The starting design is a 92-residue minibinder whose second, third and fourth helices, together with a loop, lie against a bacterial UPF0175 family protein. Every structure here is a model, and computation alone decides whether a change counts as strengthening binding, weakening it or leaving it alone.

Target sequence: MNTVTLNLRLPQDVYLALQSSGLNRDQLEAQASRDMAVQLYTEGRLSLGKAAKMAGLPISAFWLSLVERGIPVFDYTEEDYEEDLAVVNRWVGDTA

Starting design: SSYEPPRDYESPKDLVDRLAELVREGKMSLEEMLEEVRKAIKRGDSPNELMYSYYEFLLELAFGDPEVEIPFDDDMPPRELPRRIRRAIRAQ

Co-folded model of the target and the binder:
């Protein structure tokens, strides 16, 4: 697996304030990766799958994290409902 | 001040899990389950969580495997999810 390392410079007093708030280095790095992944997805710069990969999460977990943040992933339209209903009817009607 | 949901509030995940159990028990059809999920969306619950859970259940039934996962590509747009699920179900 090929990776690229990005270096983030923080003023020491800022870093110490974050540690005092309860974020150790590992937590800060993980949170930064997840938060950036969400933002890049929202901006349309990353697909859902690549943003999940950046966040270090399975797509299912990343999807749910977007839900928790109130970020829309897709609209469910009346057309979607009609098409889902038709497929479910046909599938259940395997007895017909 | 903070908003607290009513005491009888049912989360989207809990709703879908309860409906899925009714379907497994033969007390509700898949069509009826979809209609209840649609009603929840119209009431303002997140379609992202509701439909994800519903589609996971459909795949579990279609494949007979509770560990089956939604087939994502790295680059699949999220709006393709309903069509991808329909295709997977048709192929079974």
């Amino acid at each position: 697996m090929n990776t690229v390392t990005l270096n983030l410079r923080l003023p020491q007093d800022v870093y110490l304030a974050l540690q005092s708030s309860g974020l150790n280095r590992d937590q800060l790095e993980a949170q930064a990766s997840r938060d950036m992944a969400v933002q890049l997805y929202t901006e349309g710069r990353l697909s859902l799958g690549k943003a999940a990969k950046m966040a270090g999460l399975p797509i299912s977990a990343f999807w749910l994290s977007l839900v928790e943040r109130g970020i829309p992933v897709f609209d469910y339209t009346e057309e979607d409902y009609e098409e889902d209903l038709a497929v479910v009817n046909r599938w259940v009607g395997d007895t017909a | 001040s903070s908003y607290e949901p009513p005491r009888d509030y049912e989360s989207p995940k809990d709703l879908v899990d309860r409906l899925a159990e009714l379907v497994r028990e033969g007390k509700m059809s898949l069509e009826e389950m979809l209609e209840e999920v649609r009603k929840a969306i119209k009431r303002g619950d997140s379609p992202n969580e509701l439909m994800y859970s519903y589609y996971e259940f459909l795949l579990e039934l279609a494949f007979g495997d509770p560990e089956v996962e939604i087939p994502f590509d790295d680059d699949m747009p999220p709006r393709e999810l309903p069509r991808r699920i329909r295709r997977a179900i048709r192929a079974q």

The binder's helix 2 runs along the target's Y76 to V92. Helix 3 reaches from the target's W63 to W91, the loop meets its K50 and K53, and helix 4 faces its acidic D80, E83 and D84. Each mutant is built on the working design, the best so far, and compared with it. Substitution positions always refer to the binder.

## Mutant 1

What happens with R to I at position 38, N to L at 48 and P to T at 82? The mutant ranks far worse, and no reliable complex emerges. Aliphatic side chains cannot reproduce binder R38's salt bridge to target E78 or binder N48's side-chain hydrogen bonds to the target backbone, which may explain the result.

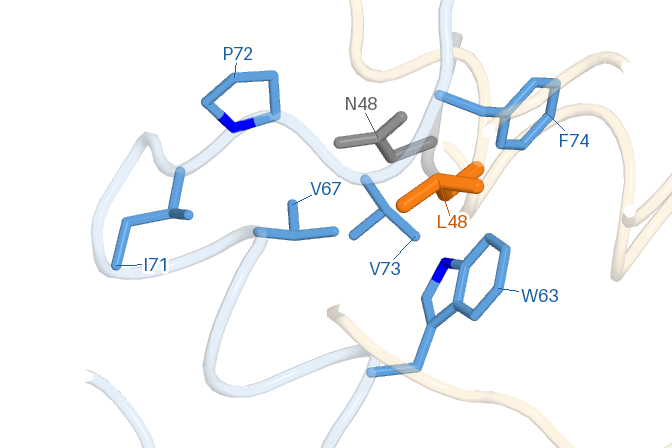
N to L at 48 near target W63 and I71 to F74, overlaid on the earlier pose, with the old side chain gray, the new one orange and target residues blue. Dashes in these pictures mark polar contacts in a single prediction; some don't hold up in repeat predictions, and the text doesn't count them.

## Mutant 2

How does the binder fare with R to F at position 38, D to T at 75, R to Y at 79 and I to D at 89? It underperforms badly in silico, with no dependable pose. The substitutions remove charges paired with target E78 and K50, and put a carboxylate where helix 4 meets the nonpolar target V87 and W91.

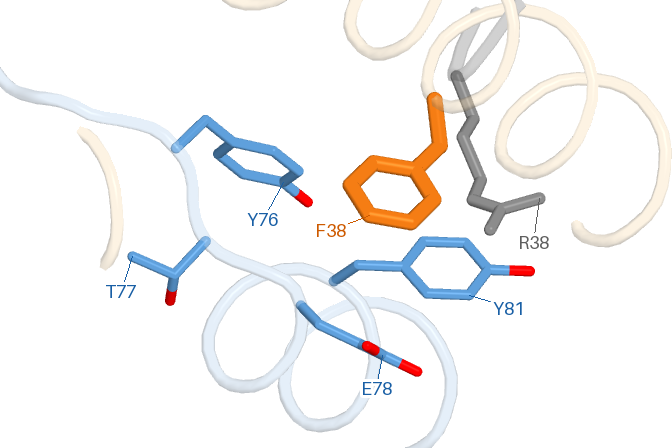
R to F at 38, with target Y76, E78 and Y81.

## Mutant 3

What about L to F at position 30, F to L at 72, L to A at 81 and R to K at 90? These are expected to reduce affinity. The first three keep their partners, but positions 72 and 81 now offer less bulk to target W63, possibly loosening the fit. Binder N48 also loses two hydrogen bonds.

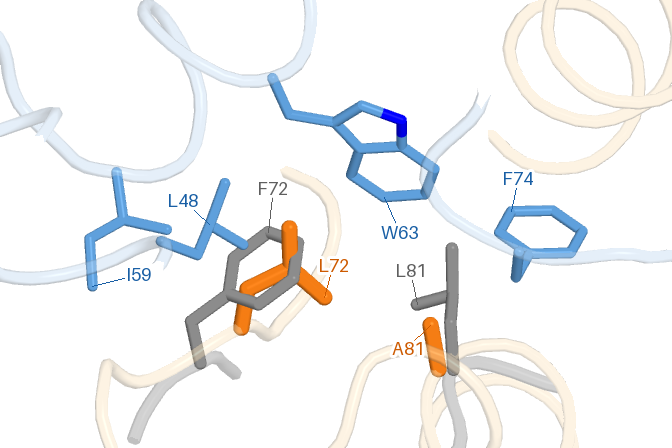
F to L at 72 and L to A at 81, around target I59 and W63.

## Mutant 4

Does the interface take E to Y at position 31, N to I at 48 and E to W at 49? The mutant ranks worse. Binder W49 extends to target E68, but Y31 no longer reaches target N89. Binder I48 still rests on target P72 and V73 while forming none of the old hydrogen bonds, suggesting that nonpolar contact is a poor replacement there.

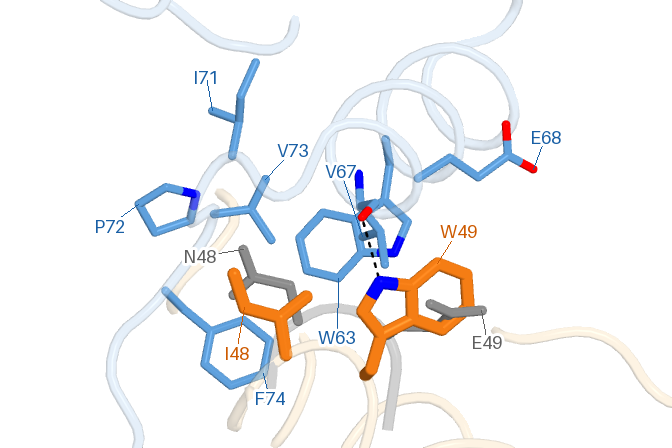
N to I at 48 and E to W at 49, beside target V67, E68, P72 and V73.

## Mutant 5

What follows from N to S at position 48, Y to N at 52, Y to F at 55 and R to H at 86? Predicted affinity falls sharply, and the binder cannot be placed reliably. Phenylalanine lacks the hydroxyl for bonding to target D84, while a mostly neutral histidine is unlikely to sustain salt bridges to target E83 and D84. Position 52 also gives up its ring against target W63.

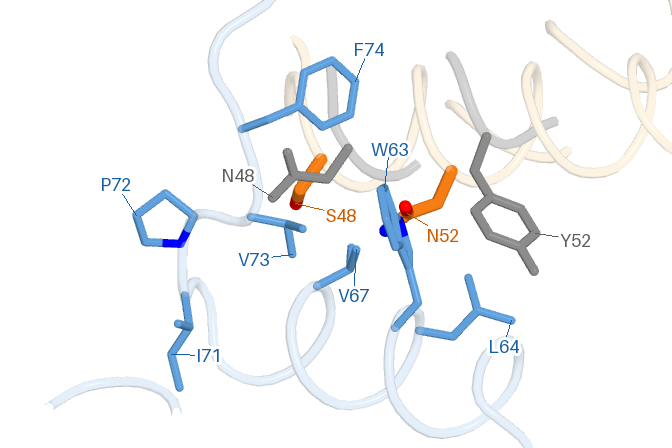
N to S at 48 and Y to N at 52 near target W63 and V73, overlaid on the earlier pose.

## Mutant 6

How do R to F at position 38, I to M at 41, L to S at 81 and P to V at 82 compare? Together they are expected to hurt. Binder F38 lies against target Y76, E78 and Y81 but forfeits the salt bridge, and the small, polar S81 lets go of target W63. Those losses may outweigh binder V82's new contact with target F74.

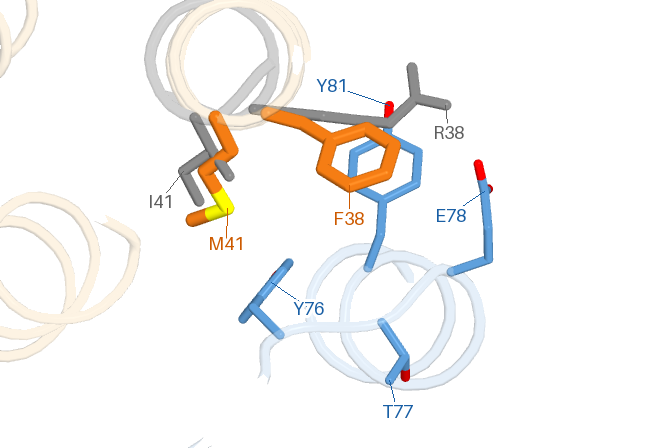
R to F at 38 and I to M at 41, facing target Y76, E78 and Y81.

## Mutant 7

What comes of A to L at position 62, D to E at 75 and R to I at 86? This mutant ranks far worse, with an uncertain pose. Isoleucine cannot pair with the target's E83 and D84, and a larger residue at the end of helix 3 might crowd target W91.

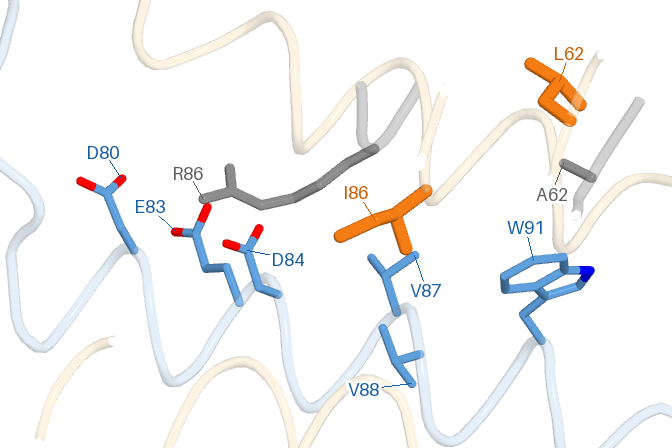
R to I at 86 and A to L at 62 near target E83, D84 and W91, overlaid on the earlier pose.

## Mutant 8

What is the effect of Y to M at position 52, Y to F at 54, P to S at 77 and R to A at 90? The ranking is essentially unchanged, and the working design stays. Flexible binder M52 keeps target W63 and trades target S60 for L64 and V67. Positions 54 and 77 hardly engage the target, and alanine at 90 removes a positive charge near the target's own R90.

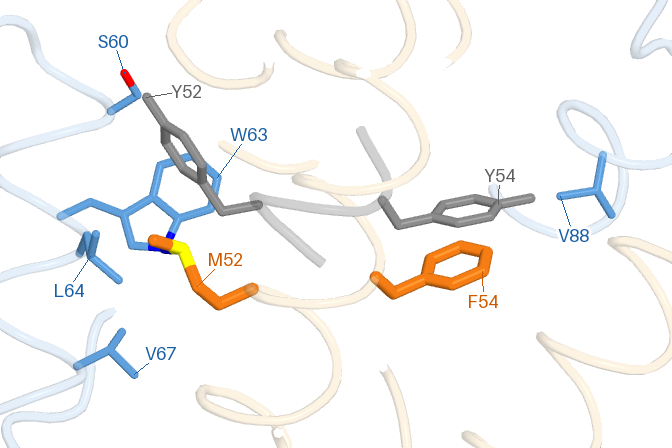
Y to M at 52 and Y to F at 54, with target W63, L64, V67 and V88.

## Mutant 9

And I to Y at position 41, Y to M at 52 and P to H at 82? The mutant underperforms heavily in silico, yielding no trustworthy complex. Since methionine at 52 was tolerated in mutant 8, suspicion falls on the rings introduced where the binder met target Y76 and D80.

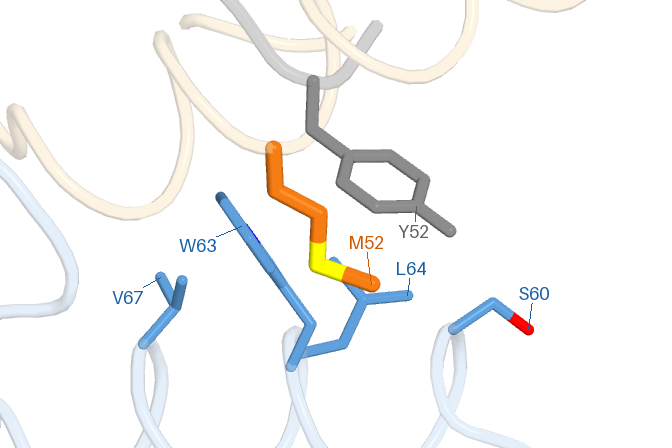
Y to M at 52 near target W63, L64 and V67, overlaid on the earlier pose.

## Mutant 10

How does helix 3 respond to Y to W at position 55, L to I at 58 and A to I at 62? The trio is expected to reduce affinity. Binder W55 touches target F74 and abandons the hydrogen bond to D84. The β-branched I58 loses target V88 and W91, so shape seems to matter as well as hydrophobicity.

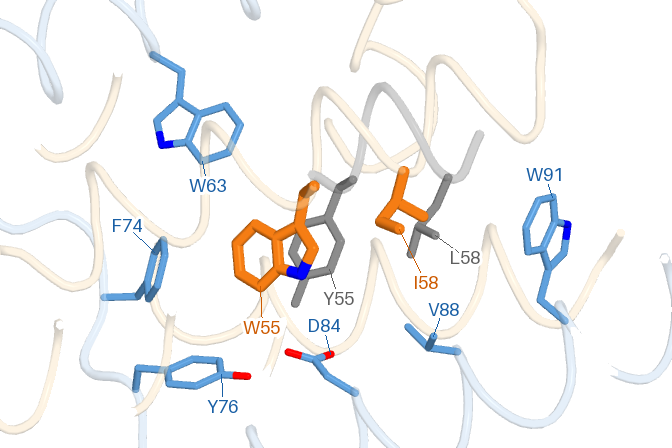
Y to W at 55 and L to I at 58, with target F74, D84, V88 and W91.

## Mutant 11

What results from P to R at position 47, R to K at 79 and P to I at 82? The mutant ranks better and becomes the working design. In helix 4, binder K79 gains a salt bridge to target D80 and contact with F74, while I82 leaves target D80 for W63 and F74. In helix 3, R47 touches target D75. Matching charge to acid and hydrocarbon to aromatic rings plausibly offsets the contacts that binder N48 loses.

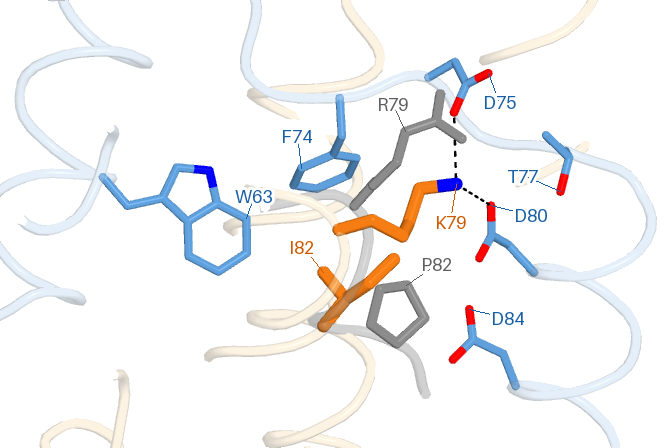
R to K at 79 and P to I at 82, with target W63, F74 and D80.

## Mutant 12

Where do L to G at position 34, N to S at 48, M to A at 51 and L to Y at 58 lead? They are expected to hurt greatly, and the pose becomes unreliable. Glycine removes the side chain lying against target Y81, D84 and L85 and may destabilize helix 2. Alanine strips away most of the one covering target F74 and Y76.

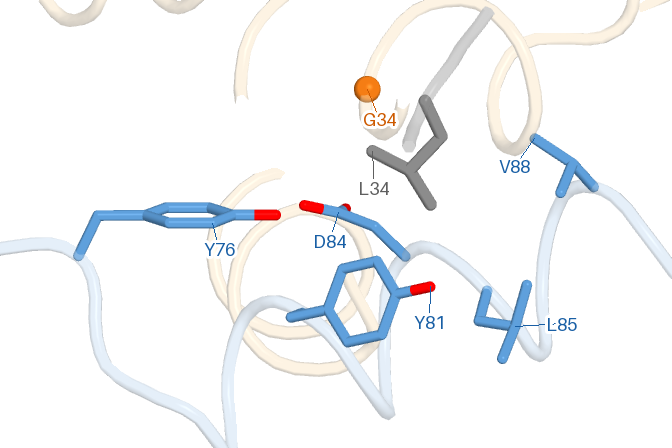
L to G at 34 near target Y81, D84 and L85, overlaid on the earlier pose.

## Mutant 13

What about V to I at position 37, I to L at 41, R to P at 47 and N to D at 48? This mutant outperforms the working design in silico and replaces it. Binder D48 hydrogen-bonds to target W63 and the V73 backbone while nestling against P72, V73 and F74. A carboxylate is a good acceptor for such NH groups, though its share of the gain is unknown. Binder L41 and the restored P47 touch target Y76, and I37 has no lasting target contact.

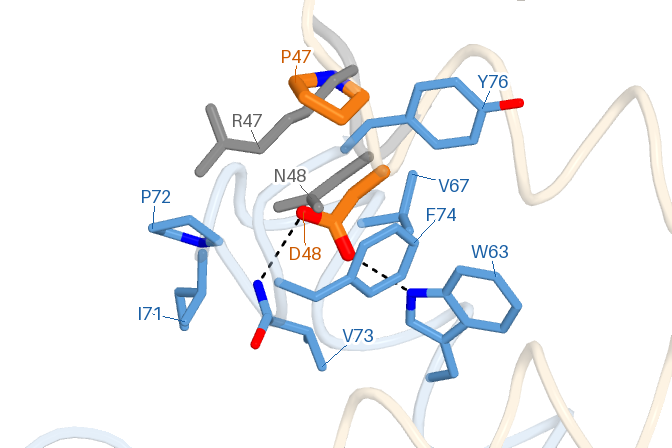
N to D at 48 and R to P at 47, with target W63, V73, F74 and Y76.

## Mutant 14

How do L to K at position 30, E to I at 49 and D to F at 74 fare? The result ranks far worse. Binder K30 gains a salt bridge to target D94, but I49 only grazes target V67. In the loop, F74 loses the aspartate's links to target S47, K50 and K53, suggesting that this basic patch prefers an acid.

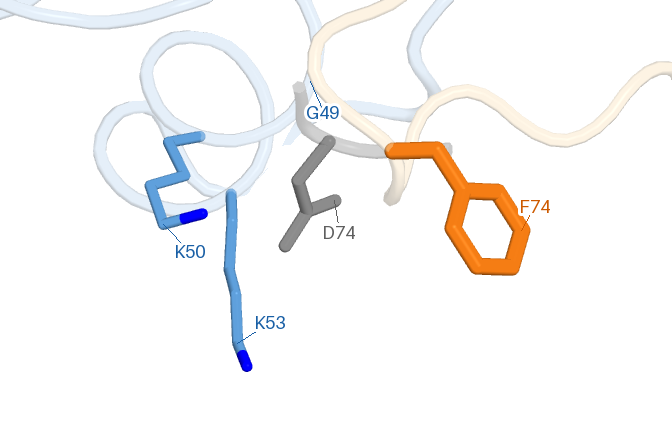
D to F at 74, opposite target G49, K50 and K53.

## Mutant 15

What do R to K at position 38, M to L at 51, L to I at 58 and R to A at 83 do? They are expected to reduce affinity greatly. The first three retain their partners, and position 83 had almost none. A few neighboring contacts slip, including binder P47 with target Y76, but these hardly explain so large a drop.

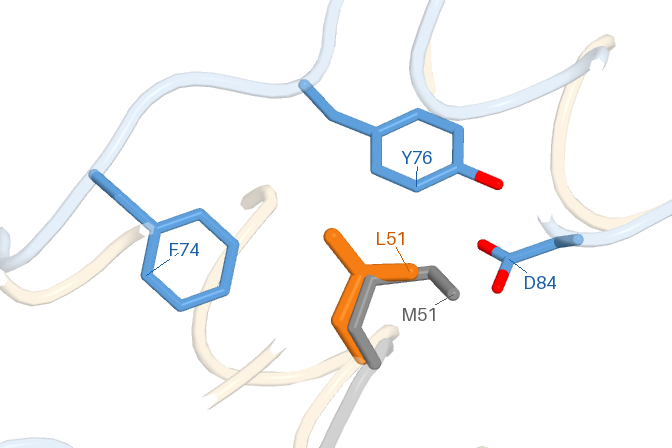
M to L at 51, with target F74, Y76 and D84.

## Mutant 16

What happens with L to Q at position 30, Y to G at 52, L to I at 61 and R to K at 86? The mutant ranks much worse, with no credible pose. Glycine leaves nothing to cover target W63 and L64, and glutamine brings polarity to target V88 and W91. Lysine may also be unable to span target D80, E83 and D84 as arginine does.

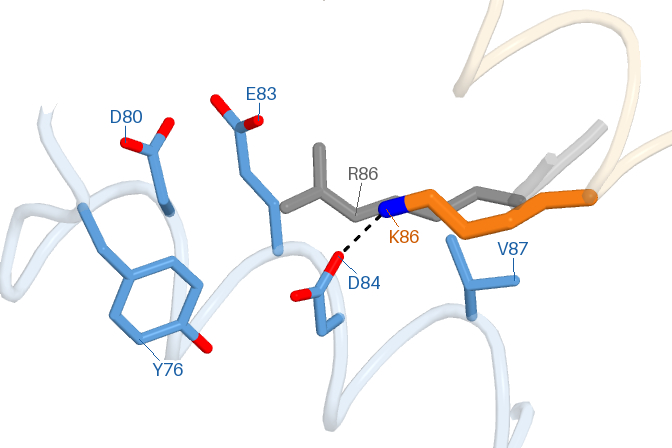
R to K at 86 near target D80, E83 and D84, overlaid on the earlier pose.

## Mutant 17

How does R to K at position 7 combine with Y to M at 52, L to M at 81 and R to A at 90? The combination underperforms in silico. Position 7 is off the interface and binder M52 keeps its partners, but M81 shifts from target W63 to L48, and A90 only brushes target V87. Binder Y55 also leaves target W63, so thinner coverage of that ring may contribute.

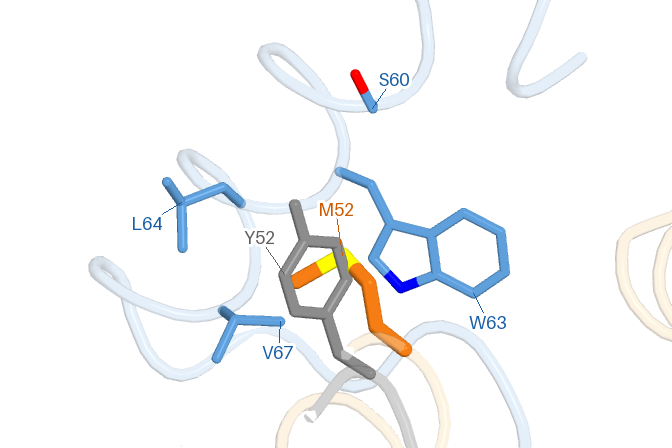
Y to M at 52, with target W63, L64 and V67.

## Mutant 18

What follows from E to Q at position 31, E to L at 35, E to Q at 49 and R to P at 86? A large loss of affinity is predicted. Binder Q31 gains a hydrogen bond to target N89, but L35 loses one to Y81 and Q49 leaves V67. Proline at 86 gives up the salt bridges to target D80, E83 and D84 and may distort helix 4.

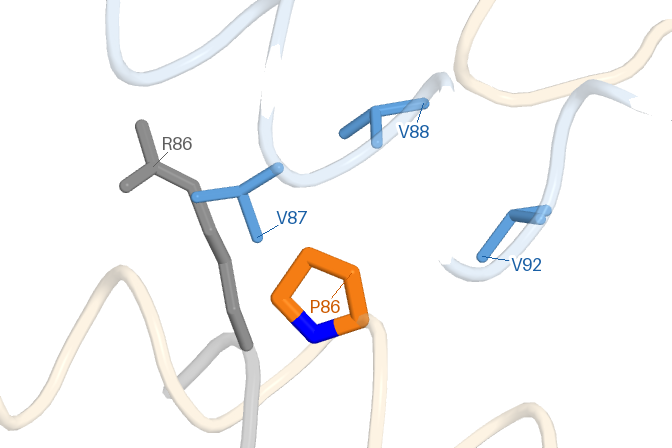
R to P at 86 with target V87, V88 and V92, the old binder overlaid on the new pose.

## Mutant 19

What comes of L to I at position 30, A to N at 62, D to R at 75 and I to A at 82? These are expected to hurt severely. Binder I30 and N62 still touch target W91, but R75 reverses the charge that paired with target K50, and A82 no longer reaches target W63. Both losses are plausible causes.

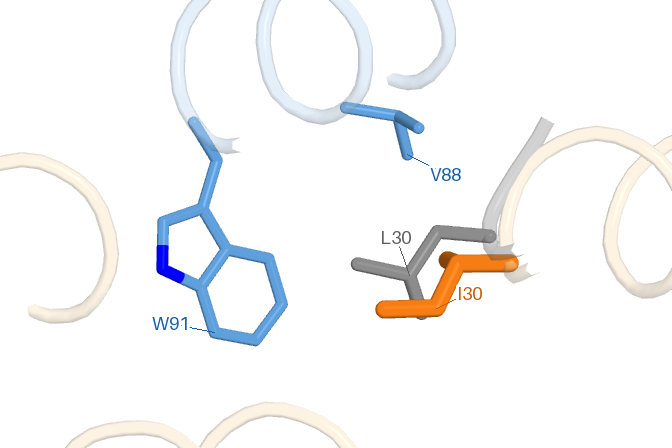
L to I at 30, beside target V88 and W91.

## What this target asks of a binder

The best design is mutant 13, which ranks far better than the start and has a confidently modelled interface. It carries V to I at position 37, I to L at 41, N to D at 48, R to K at 79 and P to I at 82.

Final design: SSYEPPRDYESPKDLVDRLAELVREGKMSLEEMLEEIRKALKRGDSPDELMYSYYEFLLELAFGDPEVEIPFDDDMPPKELIRRIRRAIRAQ

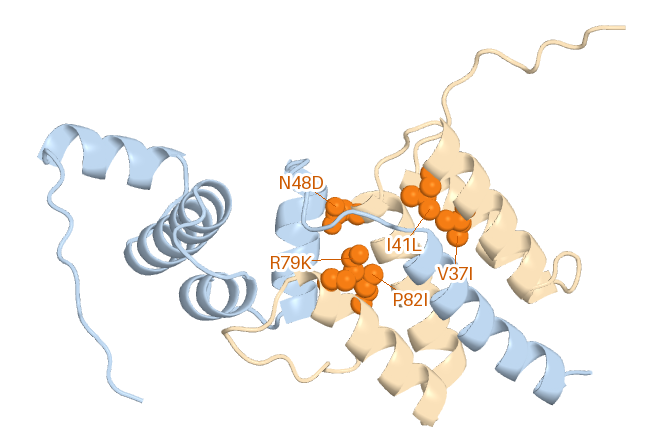
The final complex, with the target pale blue, the binder pale orange and side chains that differ from the start as orange spheres.

Every mutant combines several substitutions, so preferences at single positions remain inferences. The predictions favor generous nonpolar coverage of the target's aromatic residues. Binder Y52, Y55, L81 and I82 surround target W63, with F72 alongside on target I59. Binder M51 covers target F74 and Y76, and L34 meets target Y81. Binder L30, L58, L61, A62 and I89 gather around target W91.

They also favor well-matched polar partners. Binder D48 accepts hydrogen bonds near target W63 and V73, while Y55 and E35 bond to target D84 and Y81. Acids at binder positions 74 and 75 face target K53 and K50. Binder R38 pairs with target E78, and K79 and R86 serve the acidic stretch from target D75 to D84.

The predictions argue against aliphatic residues or serine at position 48, against removing or reversing those paired charges, and against small side chains at 34, 51, 52, 81 and 82. Even conservative swaps deserve caution, since both mutants with isoleucine at 58 rank worse.